Target, a putative quinol monooxygenase from Pedobacter: MTFVIVGFVNTLTFAQSVQMVRIAKLEIYPEHLAQYKKLLEEEITSSIKKEPGVLTLYAVAEKDRPNFITIFETYLDEQAYQKHLKSPHFIKYKTSTEKMVKNLELIPCLPISLGAKQKH

Starting nanobody, numbered sequentially along its chain: QVQLVETGGGSVQAGDSLTLSCAASERISRDYVLGWYRQVPGKEREPVAALLAIDDSANYADSVEGRFTISRDNAKNTMYLRMSSLKPEDTAVYYCAAFHLFKVGPDSLYWGQGTQVTVSS

Modelled complex:
């Protein structure tokens, strides 16, 4: 069985790795919103490109309150998360945006189910 | 307020070594990233090295990896950047910094005043 096991329920992962999941909720000062979004996009793009252990960084703004931003984050494991925190692109983002963020809430999460369709 | 003070800058020749120190006025908690940054006039400040306070693991910019080492001595509340095999392009003002991973606001990011490093050919 090739992976006979597999034959298996081929879940998103083949075994045991428990992804680390976090939600970040941010309130951005409105006068900084445009620049903040630019810096956030740079950080997300760099992280996904350069770090195999950064699996998902989905950032959205509330439609009626666009300065309220939620980021859904998943990492391969705790080690991948720790490596991300010291990456040059994360550090640049954090230090460049520090005065733009009014409130930050970081919520560690337990995954229930992590489904996504490819591309659409 | 935490104050950070850099020392150890100066003028050296290419190929020399130099160690920078960054003394903190109080102990930096495990929730911080400690780092060294540098700035050449007319350019953005760029990260050089970073160290997670929780476990002292380090990361380096590509341009300095293998030549620079970040470390710290918790008993002295002091962080170090050992720079070896210095090149003229390492000439810059070097800043130490500490930023909180999980908080925001003016007290979550601290910078030193900077120390000049000049490397002559």

All structures and binding effects described here are predicted by computer, not measured in a laboratory.

## L109W

What happens when the nanobody's L109, in CDR3, becomes tryptophan? The edit is predicted to be tolerated. Leucine rests against the target's helical T95 and E98, while the larger ring keeps only E98. The extra bulk brings no evident benefit, and the starting design remains the template.

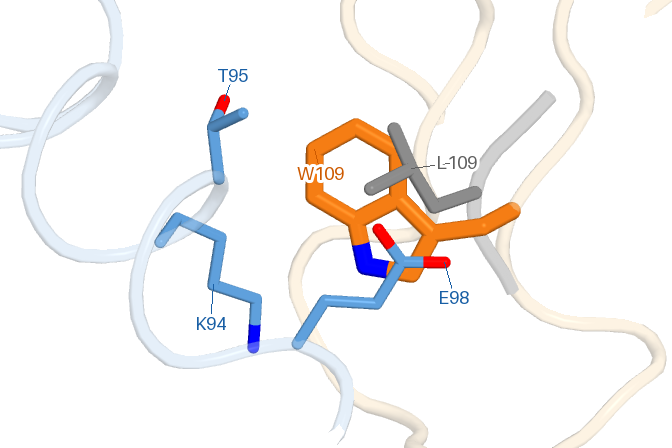
L109W near target K94, T95 and E98, with the old side chain gray, the new one orange and target residues blue. Here and below, any dashes link polar atoms that lie close in one sampled model; a bond that most other predictions lack is treated as absent in the text.

## L101Y and S108N

How does a mutant with L101Y and S108N in CDR3 compare? Predicted affinity is about level, so neither edit is kept. Like leucine, Y101 touches target L85, but it adds F90, I91 and hydrogen bonds involving L85 and K94. N108 loses serine's hydrogen bond to target E98. The pose shifts, trading the bonds from binder S57 and N59 to target K86 for a salt bridge from binder D55. Gains and losses may cancel.

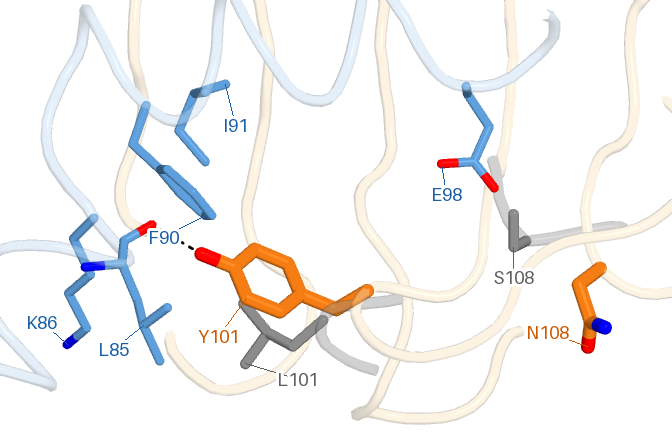
L101Y and S108N with target L85, K86, F90, I91 and E98.

## I54V and P106A

What follows from I54V in CDR2 with P106A in CDR3? The pair is predicted to be harmless, and the template stays. Isoleucine only grazes target Q82, and the shorter valine makes no lasting contact. Neither residue at 106 engages the target, so there seems little to lose.

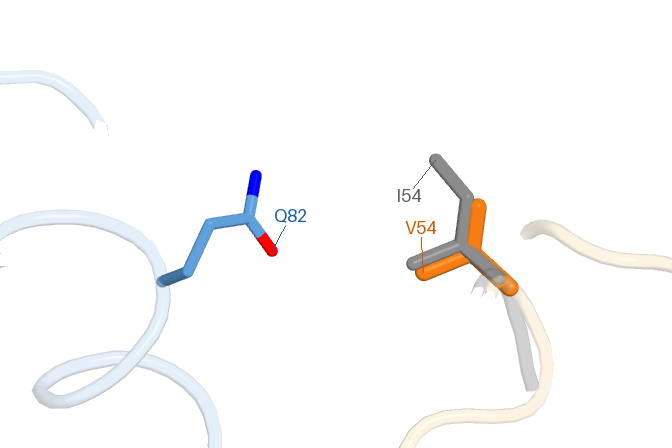
I54V beside target Q82.

## P106D

Does a negative charge from P106D matter? This mutant scores about the same as the template and is set aside. Aspartate, like proline, finds no steady partner on the target, which probably explains the indifference.

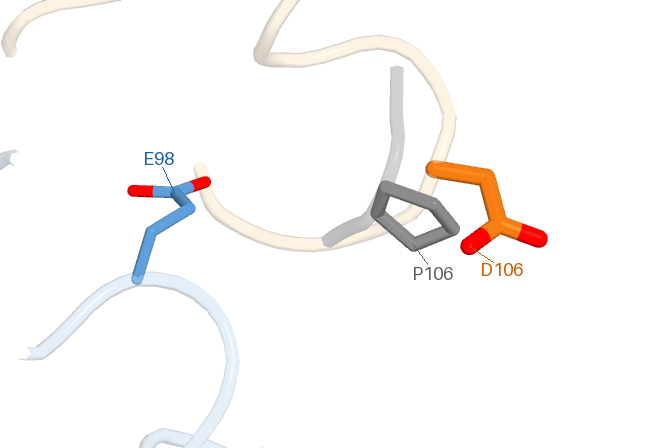
P106D with target E98.

## A58T and F99L

What do A58T in CDR2 and F99L in CDR3 do together? They are predicted to strengthen binding, and this mutant becomes the template. Threonine gives up alanine's faint touch on target K86. Phenylalanine lies against target I91, K94 and T95, whereas leucine here holds only K94. These reduced contacts do not explain the gain, and neither edit can be credited alone.

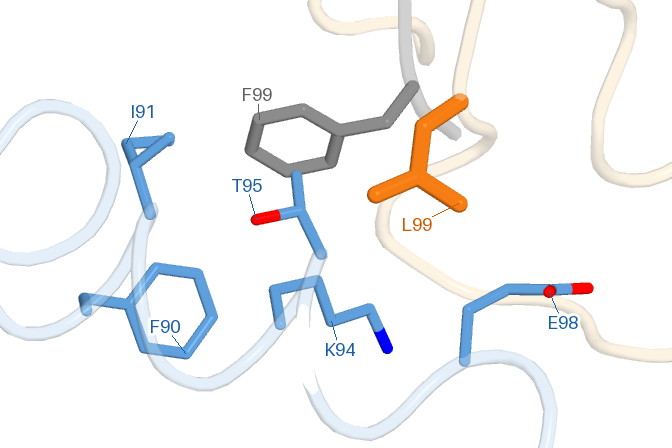
F99L among target F90, I91, K94, T95 and E98.

## N59G

What if CDR2 loses a side chain through N59G? Predicted affinity is much higher, and the edit is carried forward. Asparagine hydrogen-bonds to the backbone of target K86 and touches P88, while glycine merely brushes K86. However, binder P47 now reaches target I91, and binder A50 meets K86. Removing the side chain probably lets the surfaces settle together, outweighing the lost bond.

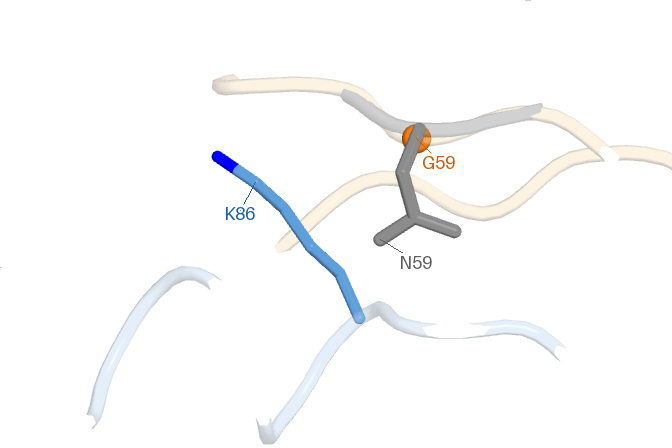
N59G beside target K86, with the old binder laid onto the new pose.

## L52N and L109I

How does the template respond to L52N in CDR2 with L109I in CDR3? The combination is predicted to be very damaging and is dropped. L52 nestles against target Q82, L85 and K86. Asparagine hydrogen-bonds to Q82 but loses L85, and binder S57 loses its bond to K86. Since I109 retains leucine's contacts with target T95 and E98, lost hydrophobic packing at 52 is the likelier cause, though the edits are not separated.

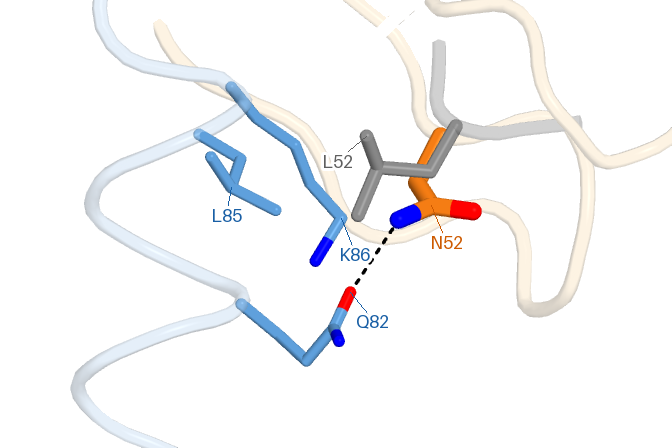
L52N with target Q82, L85 and K86.

## G59R and G105D

What comes of G59R in CDR2 and G105D in CDR3? The mutant scores far below the template and is discarded. The glycines at 59 and 105 lightly touch target K86 and E98, respectively, but the mutant has no reliable pose from which to read contacts. Arginine might crowd the helix and repel K86, or aspartate might repel E98. Both ideas are conjecture.

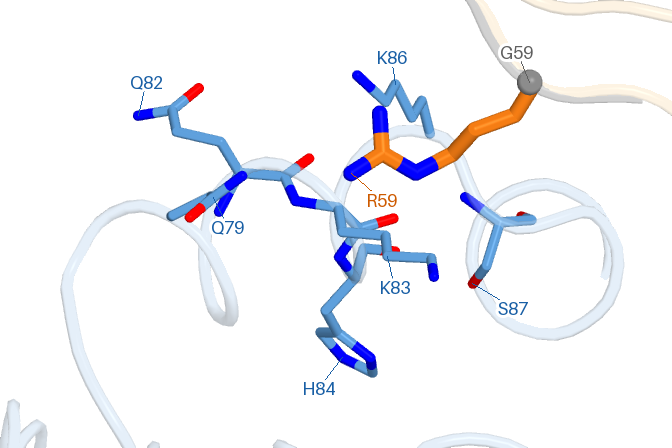
G59R near target Q79, Q82, K83, H84, K86 and S87, with the mutant laid onto the template's pose.

## I54R and L99F

What is the effect of I54R together with L99F, which restores the original phenylalanine? The pair is predicted to be advantageous and forms the new template. Where isoleucine skims target Q82, arginine makes a salt bridge with E78. L99 touches target K94 and T95 in the outgoing template, and the broader ring adds hydrophobic F90 and I91. Binder Y37 and A50 also gain contacts with I91, while F102 loses target L85. This mutant alone cannot apportion the credit.

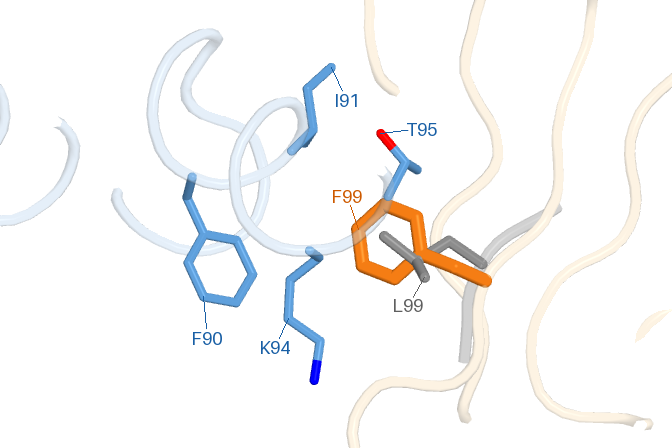
L99F with target F90, I91, K94 and T95.

## F102S

What happens when F102S removes an aromatic ring from CDR3? The edit is predicted to be tolerated, though it is not adopted. Phenylalanine leans on L106 in a target strand, while serine only grazes L104 and L106. That hydrophobic contact apparently contributes little.

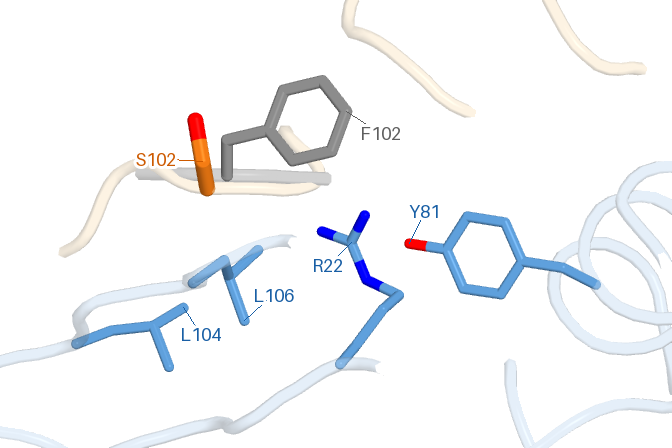
F102S near target R22, Y81, L104 and L106.

## R54N and G59S

How do R54N and G59S fare in CDR2? They are predicted to weaken binding greatly, so the template stands. N54 loses the salt bridge to target E78 and just brushes Q82. Serine, unlike glycine, hydrogen-bonds to the backbone of target P88 and presses against P88 and I91. The pose shifts, and binder Y37 and E44 exchange target I91 and K92 for T95 and K99. In keeping with N59G, even a small side chain at 59 may disturb the fit, although R54N could contribute.

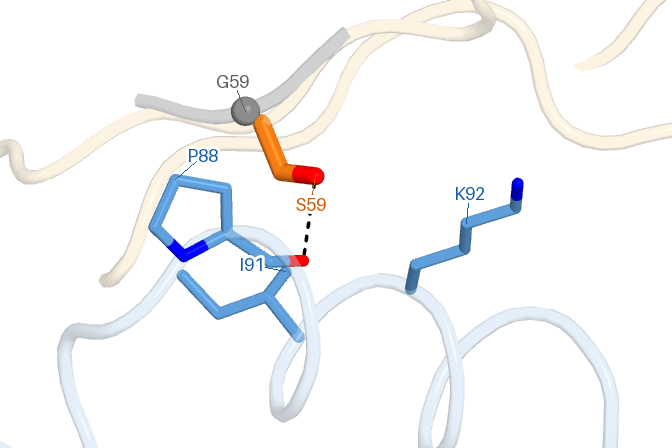
G59S with target P88, I91 and K92, with the old binder laid onto the new pose.

## S57L and S108K

What results from S57L in CDR2 and S108K in CDR3? Predicted affinity is lower, and both are rejected. L57 still touches target K86 but cannot make serine's hydrogen bond. K108 loses the bond to target E98 and, despite its opposite charge, finds no stable contact. Binder G105 bonds to E98 instead, while R54 loses target E78 and F99 loses F90. The lost polar contacts may matter, but neither edit is isolated.

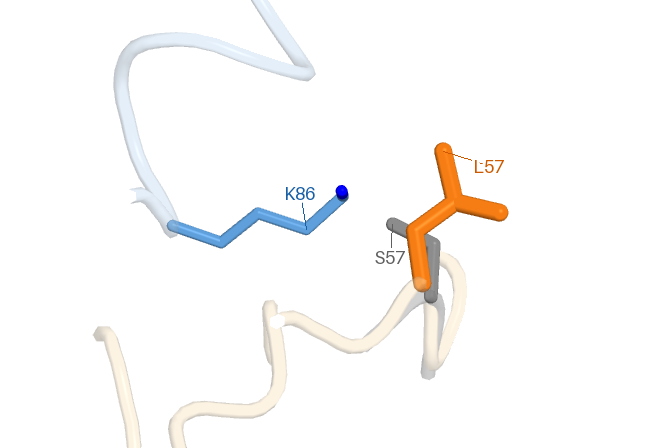
S57L beside target K86.

## R54I

What does R54I do on its own? The reversal is predicted to be harmless, and the template keeps R54. The salt bridge with target E78 gives way to a glancing contact with Q82. The bridge therefore seems dispensable, which points to L99F as the main source of the gain it shared with I54R.

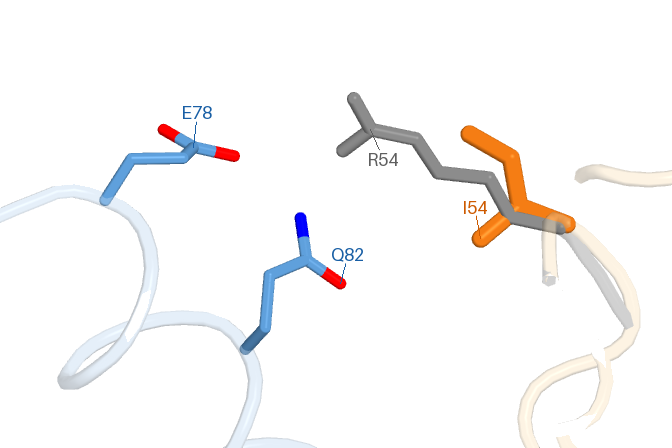
R54I with target E78 and Q82.

## V33T and V104Y

How does V33T in CDR1 combine with V104Y in CDR3? The pair is predicted to be harmful and is not kept. V33 lightly touches target L85 and I91, and threonine retains only L85. V104 sits against target V101, N103 and L104. Tyrosine leaves N103, spreads toward K94, T97 and E98, and hydrogen-bonds to T97. Binder K103 gains a backbone bond to target K94, but F99 loses F90. The bulky ring may unsettle CDR3, though the more polar T33 could also be responsible.

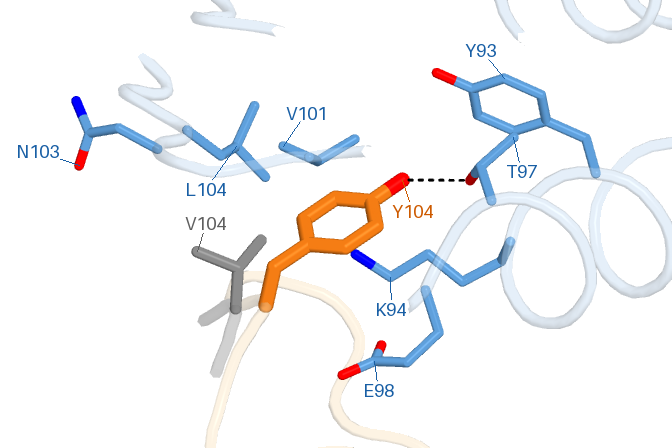
V104Y among target Y93, K94, T97, E98, V101, N103 and L104.

## R54L and L101M

What about R54L in CDR2 with L101M in CDR3? The mutant scores below the template, which is retained. L54 trades the salt bridge to target E78 for a slight touch on Q82. Methionine contacts target L85 just as leucine does, and binder G105 gains a backbone bond to E98. The contacts do not explain the drop, but because R54I is tolerated, suspicion falls on the more flexible methionine.

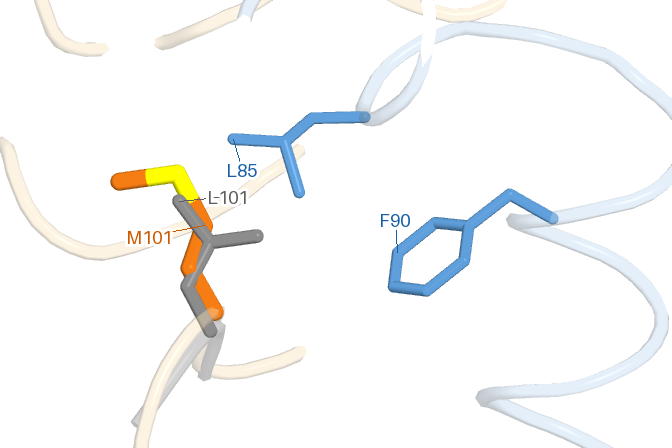
L101M near target L85 and F90.

## What the target wants

The best design is the template formed by I54R and L99F: QVQLVETGGGSVQAGDSLTLSCAASERISRDYVLGWYRQVPGKEREPVAALLARDDSTGYADSVEGRFTISRDNAKNTMYLRMSSLKPEDTAVYYCAAFHLFKVGPDSLYWGQGTQVTVSS

It differs from the start by I54R, A58T and N59G, has a confidently modelled interface, and is predicted to bind much more strongly.

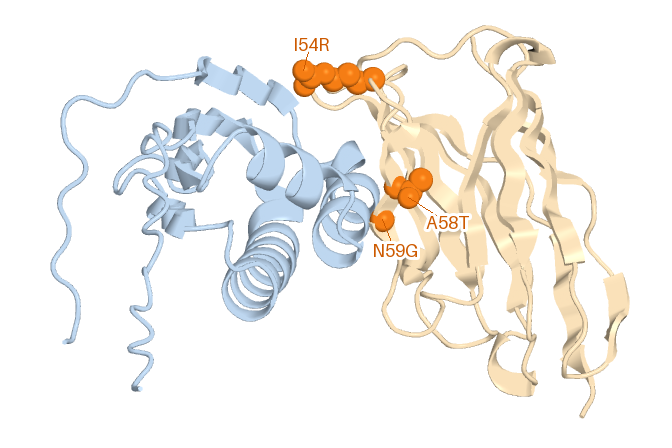
The final complex, with the target pale blue, the binder pale orange and side chains that differ from the start as orange spheres.

The predictions favor a close fit against the target's helical surface from Q82 to E98. The clearest preference is glycine at binder position 59, which appears to let binder P47 and A50 approach target I91 and K86. With that glycine present, phenylalanine is favored at 99, covering target F90, I91, K94 and T95. Framework Y37 and W111 add aromatic contacts there, and E44 pairs with target K92, though none of these three is varied.

Paired edits suggest, less firmly, keeping binder L52 and L101 against target L85, the compact V104 against target V101 and L104, and the hydrogen-bonding S57 beside K86. Binder positions 54, 102, 106 and 109 tolerate some change.

The predictions argue against adding a side chain at 59 and, more tentatively, against polarity at 52 or bulk at 104. A new hydrogen bond or salt bridge seems to offer little by itself, especially if it costs the snug hydrophobic fit around target L85, F90 and I91.